The surface this nanobody covers is a patch of helices and adjoining loops on a metal-dependent transcriptional regulator from Pumilibacter.

Target sequence: MESKSSQLTVSAEDYLEAALVLTLRGERIKVTSIAEMLGVSKPAVTNALESLADKQLLIKRHYGDIFLTEAGKAEAERVYEKHKLLRGFLQSLGVSPQNAEIDCCKIEHDLCDETLNCIKNYMNSRKEI

Starting nanobody: QVQLQESGGGLVQAGGSLRLSCAASGRTSSIYLMGWYRQAPGKERELVATISNSNISYYADSVRGRFTIARDNAKNTVYLQMNSLNPEDTAVYYCNARDILLADPDDPTYWGQGTQVTVSS

Modelled complex:
């Protein structure tokens, strides 16, 4: 069983980022919206949101409303900034916008904090000079 | 309980730039999201850009790369730098603020009175 399709699962961080984007757009966080944004099934979204709720990163209220907690907002903002950093870095190397988005999504969960900080410092030193 | 005052609108030639400002006063301590919407004659109000109190920004596709939103939390002021303006950017621009601690859509939403931006060719 060497199928690589199982390696395309969306991480908990991707779900948090999607929730933050909906919030920044002034929209409610809904399973259907997240499923469309991430290209995953509604049951997968439901399971991921339950796991995030168990970690107290989001809460569910009556009638299925979903809200980020303060901890969830903090984690989602960290992920969102990491995503933007890596996308910008790849684009600075000449990668097309479409491929930069795809490749950013593939690598953003695999880099250690040292690598991310070095990339951040490199990008910041370019803008300051 | 929150008042929003826009400034910086006006007439500008295509390709030009404008900087809008919006100062919030009153009970501002819990405002999470500030931003700009615009409404052209005969069109619905549309999102332009938003920014969180942690400086996380979001842009509509039509302005991305041309407009920059910035926020000074100490002054409770948000700015919109608009570059490479074209006539389709002509609209009344409204400042918006939301008191969204947990992304609750029932939290109060505040609007400014609007400032006209006109881009001539």
């Amino acid at each position: 069983m060497e199928s690589k399709s199982s390696q395309l699962t969306v991480s908990a961080e991707d779900y948090l980022e999607a929730a933050l984007v909906l919030t920044l757009r002034g929209e409610r966080i809904k399973v259907t919206s997240i499923a469309e944004m991430l290209g995953v099934s509604k049951p997968a979204v439901t399971n991921a949101l339950e796991s995030l709720a168990d970690k107290q990163l989001l809460i569910k209220r009556h009638y299925g409303d979903i809200f980020l907690t303060e901890a969830g907002k903090a984690e989602a903002e960290r992920v969102y900034e990491k995503h933007k950093l890596l996308r910008g870095f790849l684009q600075s190397l000449g990668v097309s916008p479409q491929n930069a988005e795809i490749d950013c999504c593939k690598i953003e969960h695999d880099l250690c904090d040292e690598t991310l900080n070095c990339i951040k410092n490199y990008m910041n030193s370019r803008k300051e000079i | 309980q929150v008042q929003l005052q826009e400034s910086g609108g006006g007439l500008v030639q295509a390709g030009g730039s404008l900087r809008l400002s919006c100062a919030a006063s009153g009970r501002t301590s819990s405002i999470y999201l500030m931003g700009w919407y615009r409404q052209a004659p005969g069109k619905e109000r549309e999102l332009v850009a938003t920014i969180s109190n942690s400086n996380i920004s979001y842009y509509a596709d039509s302005v991305r790369g041309r407009f920059t939103i910035a926020r000074d939390n100490a002054k409770n002021t948000v700015y919109l730098q608009m570059n490479s303006l074209n006539p389709e950017d002509t609209a009344v621009y409204y400042c918006n603020a939301r008191d969204i601690l947990l992304a609750d859509p029932d939290d109060p939403t505040y609007w400014g009175q609007g400032t006209q931006v006109t881009v001539s060719s």

Numbering runs sequentially along each chain and follows no antibody scheme. The target's helices present residues such as T23, L24, R25, E77 and Y80, and its loops G26, R28, R61, D65 and F67. All structures and binding effects here are computed, not measured. Each round modifies the baseline, the best design so far, beginning with a nanobody that has no reliably modelled binding position.

## Round 1: I56 and A103

Computed against the baseline, I56N with A103Y is negative for binding. Neither design docks reliably, so contacts cannot explain the loss.

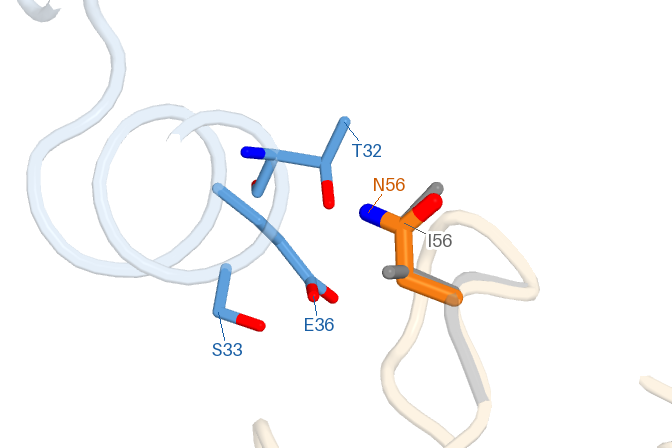
I56N near target T32, S33 and E36, with the old binder laid onto the new pose (old side chain gray, new orange, target residues blue). In every panel, a dashed line is a polar contact in that particular model; the discussion ignores those that don't recur across predictions.

## Round 2: L33 and Y58

If the binder receives L33Y and Y58L, it is predicted to bind less strongly. Its placement remains uncertain, leaving the cause unknown, and the starting design stays.

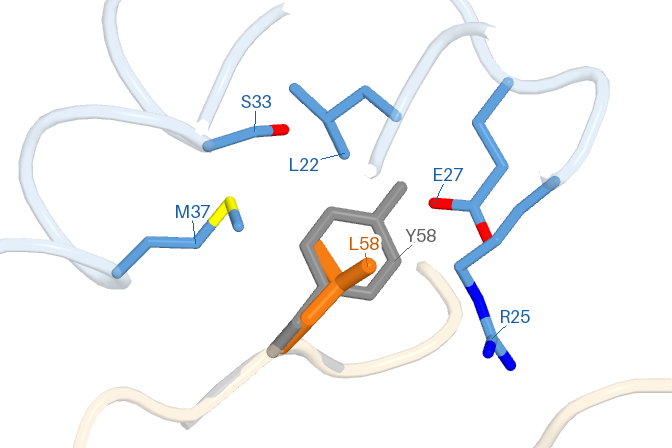
Y58L near target L22, R25 and E27, with the old binder laid onto the new pose.

## Round 3: P105 and D107

Once P105E and D107Q are made, the binder is expected to grip more tightly. A credible pose emerges, with a backbone hydrogen bond between binder E105 and target R28, while Q107 grazes target F67. Removing proline frees a backbone amide and may let CDR3 settle, though either replacement could be responsible. Both enter the baseline.

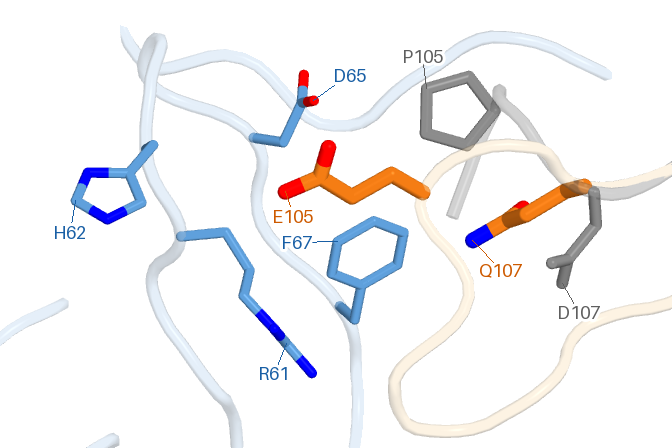
P105E and D107Q near target R61, D65 and F67, with the old binder laid onto the new pose.

## Round 4: S54 and I100

S54Y with I100T computes as strongly negative for binding. In the baseline, binder S54 hydrogen-bonds to target E77 and I100 rests against target T23. The variant has no dependable pose. Tyrosine may be too long to reproduce serine's bond, and threonine offers less nonpolar surface than isoleucine. Neither is kept.

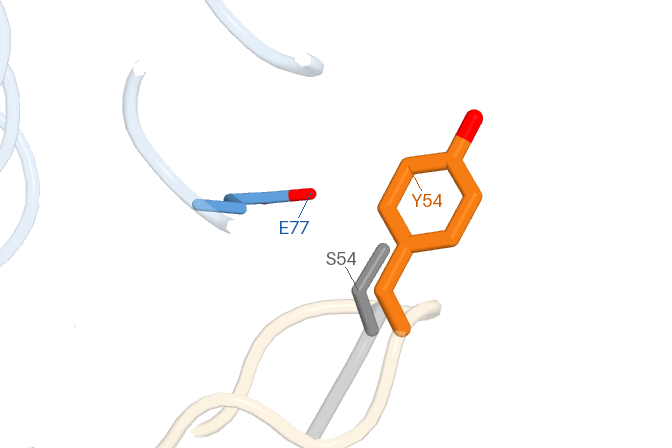
S54Y beside target E77.

## Round 5: Y58 and E105

With Y58W and E105Y, the binder is predicted to bind far less strongly. Baseline Y58 lies against target L24 and R25, and E105 has its backbone bond with target R28. The variant cannot be placed reliably, perhaps because the bulkier rings fit poorly, and the baseline stands.

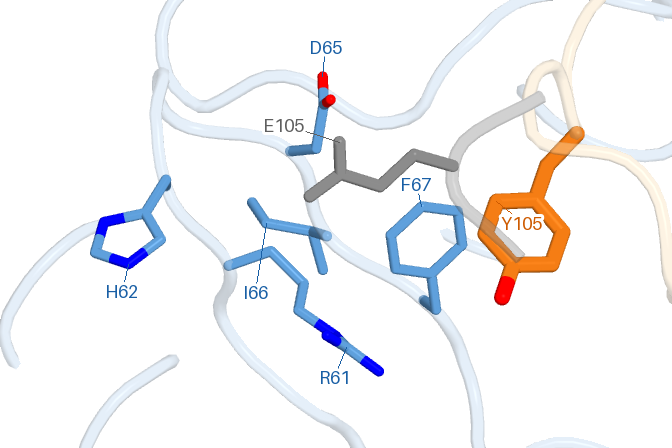
E105Y near target R61, D65 and F67, with the variant laid onto the earlier pose.

## Round 6: Y58 and I100

Once Y58K and I100V are made, the modelled grip is much looser. Packing of binder Y58 on target L24 and R25, and of I100 on target T23, gives way to an uncertain pose. Lysine would put positive charge near that arginine, while valine shortens a nonpolar side chain. Both are dropped.

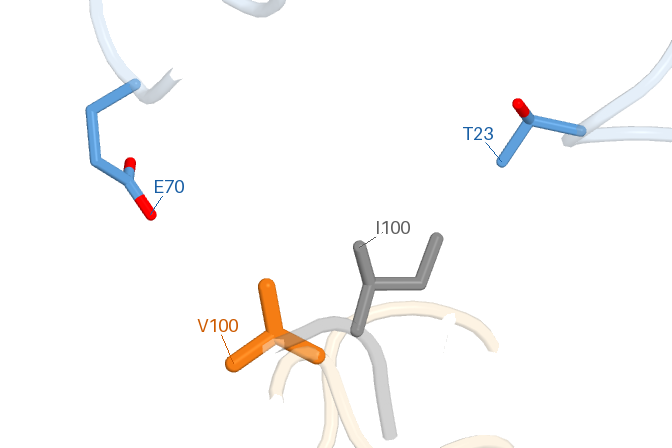
I100V near target T23 and E70, with the variant laid onto the earlier pose.

## Round 7: Y58 and L102

The computed effect of Y58D with L102E is negative for binding. Docking is again unreliable. Binder L102 has no consistent contact to lose, so suspicion falls on removing the ring that covers target L24 and R25. The baseline is unchanged.

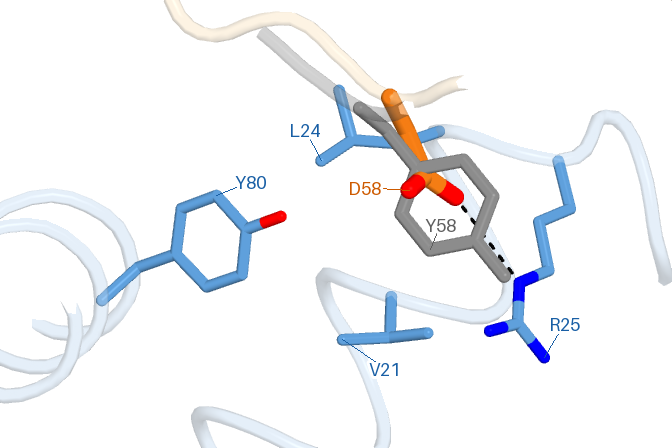
Y58D among target V21, L24, R25 and Y80.

## Round 8: Y32, S57 and R98

If Y32W, S57D and R98K are introduced, predicted binding is about as strong as before. Binder W32 keeps tyrosine's packing on target T23 and K73 and adds L20, but loses the hydrogen bond to target E77. D57 gives up serine's bonds with target Y80 and K84, and K98 only brushes target G26, whose backbone arginine had bonded. Binder A103 now meets target I59. Added packing may offset the lost bonds, but the replacements are not retained.

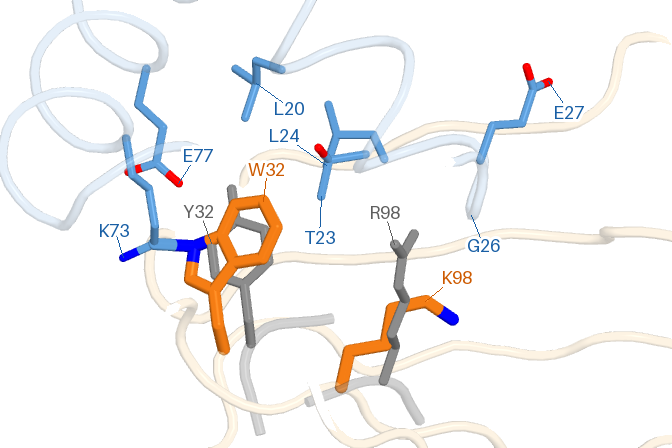
Y32W and R98K with target L20, T23, G26, K73 and E77.

## Round 9: A103 and D104

With A103E and D104E in place, the binder is expected to hold more tightly. Binder A103 has no steady partner, whereas E103 lies against target R61 and forms a salt bridge. Position 104 skims target F67 before and after. The new charge pair is the likelier cause, and both replacements carry forward.

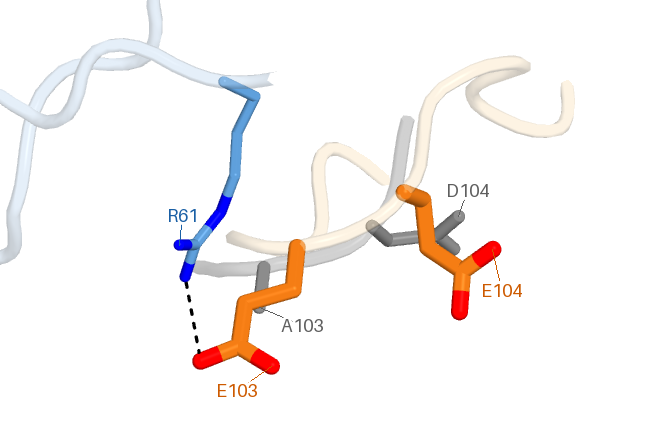
A103E and D104E with target R61.

## Round 10: L102 and D106

Computed against this baseline, L102E with D106K is positive for binding. Where leucine made only glancing contacts, binder E102 sits against target T69 and hydrogen-bonds to the backbone of target E70, despite their like charges. Position 106 shifts its light contact from target R28 to F67. Elsewhere, binder R98 gains a bond to the target's E27 backbone, and binder E105 a salt bridge with target R61. The benefit may therefore be spread along CDR3. Both replacements stay.

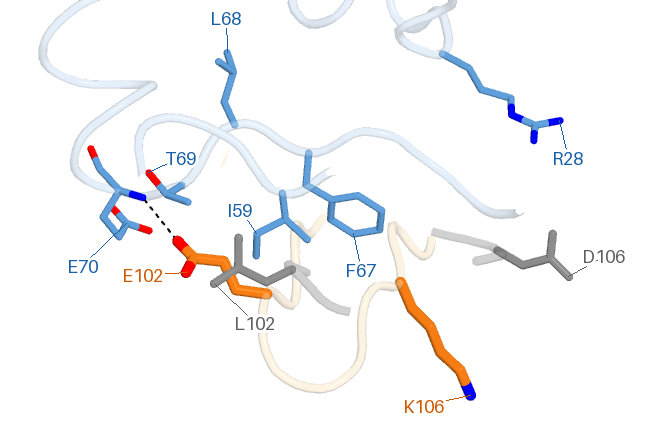
L102E and D106K with target R28, F67, T69 and E70.

## Round 11: T50 and Y58

Given T50M and Y58D, the binder is predicted to bind much more weakly. Binder T50 nestles against target L24 and hydrogen-bonds to its backbone; methionine lacks the hydroxyl and hardly touches it. D58 trades tyrosine's contacts with target L24 and R25 for packing and a hydrogen bond at target Y80. That gain, even with binder L33 reaching target T23, apparently cannot compensate. The baseline holds.

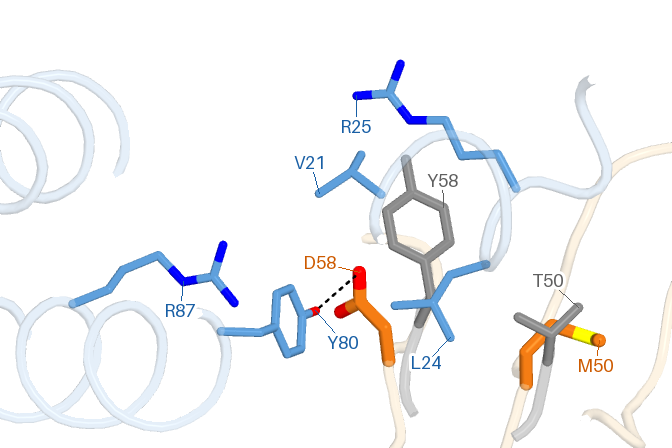
Y58D and T50M with target L24, R25 and Y80.

## Round 12: Y58 and R98

Once Y58G and R98D are made, the expected grip is far looser. No trustworthy pose remains. Glycine removes the ring from target L24 and R25, and aspartate cannot donate the hydrogen bonds that binder R98 makes to the target backbone at G26 and E27. Either loss could matter, and neither replacement is kept.

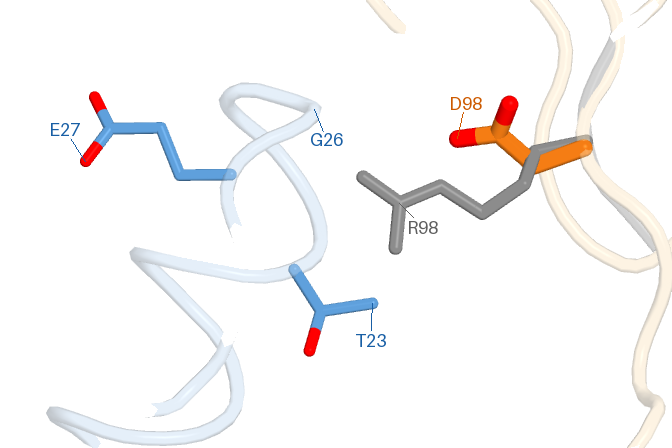
R98D near target T23, G26 and E27, with the variant laid onto the earlier pose.

## Round 13: L33, S57 and L101

Together, L33F, S57T and L101R compute as strongly negative for binding. Binder F33 extends its packing from target L24 to T23, T57 gains hydrogen bonds with target K84, and R101 loses a faint contact with target F67.

The cost may lie elsewhere. Binder Y32 stops packing on target T23, while binder E105 loses its salt bridge with target R61 and approaches the like-charged target D65. Binder R98 swaps its backbone partner from target E27 to T23, and binder E102 gains a backbone bond with target R61. New contacts need not add up to a better interface, and the baseline stays.

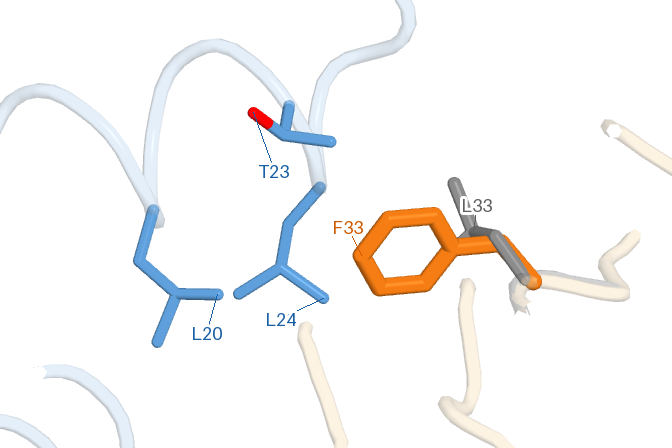
L33F with target L20, T23 and L24.

## Round 14: T50, Y58 and Q107

If the binder takes T50W, Y58W and Q107I, it is predicted to bind far less strongly. Baseline T50 and Y58 share target L24, and Q107 now leans on target F67. The variant finds no convincing pose, possibly because two tryptophans crowd one spot, and is set aside.

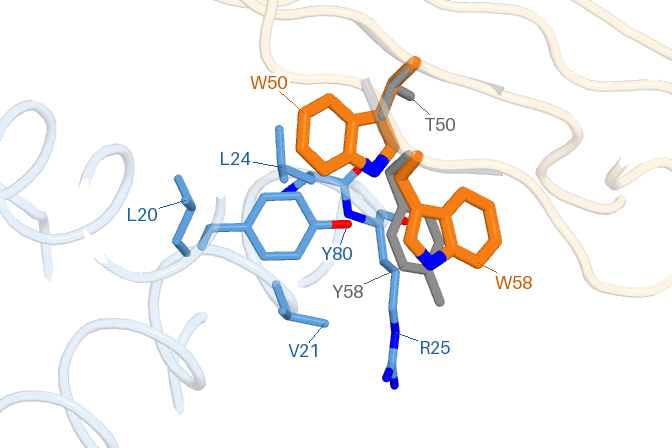
Y58W and T50W near target L24, R25 and Y80, with the variant laid onto the earlier pose.

## Round 15: T50 and S57

After T50R and S57G, the modelled hold is much looser. The pose becomes uncertain. Binder S57 only grazes target Y80 and K84 in this baseline, so losing threonine's close fit at target L24 seems the likelier cause, although glycine could also loosen CDR2. Both are discarded.

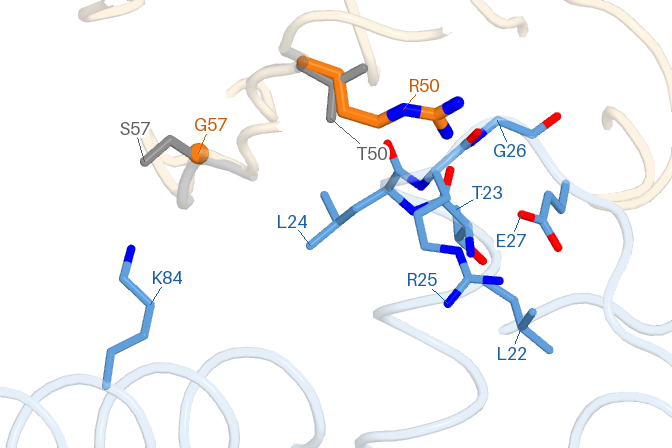
T50R and S57G near target L24, R25 and K84, with the variant laid onto the earlier pose.

## Round 16: S52, I100 and T109

Computed against the baseline, S52T, I100V and T109D are positive for binding. Binder D109 forms a salt bridge with target R28, where threonine had no lasting contact. V100 preserves packing on target F67, while T52 loses serine's hydrogen bond to target E77. Binder Y32, L33 and I56 gain packing on target L20, T23 and L24, respectively. The bridge and wider packing plausibly outweigh the lost bond, and all three replacements are kept.

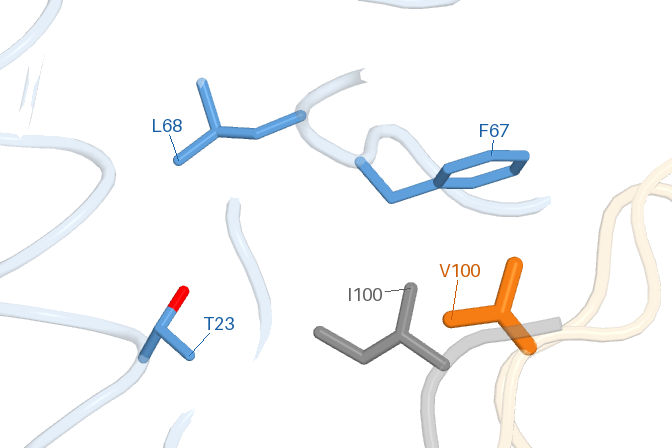
I100V with target T23, F67 and L68.

## What this target wants

The best design comes from round 16 and is predicted to bind far better than the start. It carries S52T, I100V, L102E, A103E, D104E, P105E, D106K, D107Q and T109D.

Final sequence: QVQLQESGGGLVQAGGSLRLSCAASGRTSSIYLMGWYRQAPGKERELVATITNSNISYYADSVRGRFTIARDNAKNTVYLQMNSLNPEDTAVYYCNARDVLEEEEKQPDYWGQGTQVTVSS

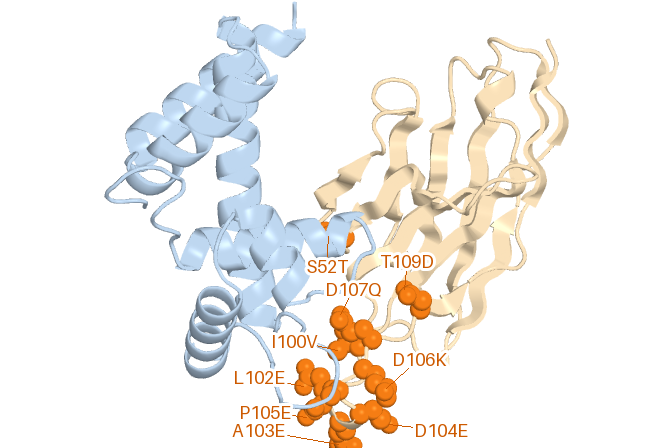
The final complex, with the target pale blue, the binder pale orange and side chains that differ from the start as orange spheres.

Against the helices, the predictions favor keeping the nanobody's original packing residues. Binder L33, T50, I56 and Y58 gather around target L24, with Y58 and framework L47 against target R25. Position 50 appears to suit a small hydroxyl side chain, and position 58 a tyrosine. Binder Y32 lays its ring across target L20, T23 and K73, and joins binder S54 in hydrogen-bonding to target E77.

Against the loops, they favor acidic CDR3 side chains facing the target's arginines: E105 for R61 and D109 for R28. Binder R98 and Q107 supply hydrogen bonds to the target backbone, while V100, E102 and Q107 cover target F67.

The predictions argue against replacing binder Y58, enlarging T50 or S54, making position 98 acidic, or adding contacts at the expense of the salt bridge to target R61. Because every round combines replacements, these preferences for individual positions remain inferences.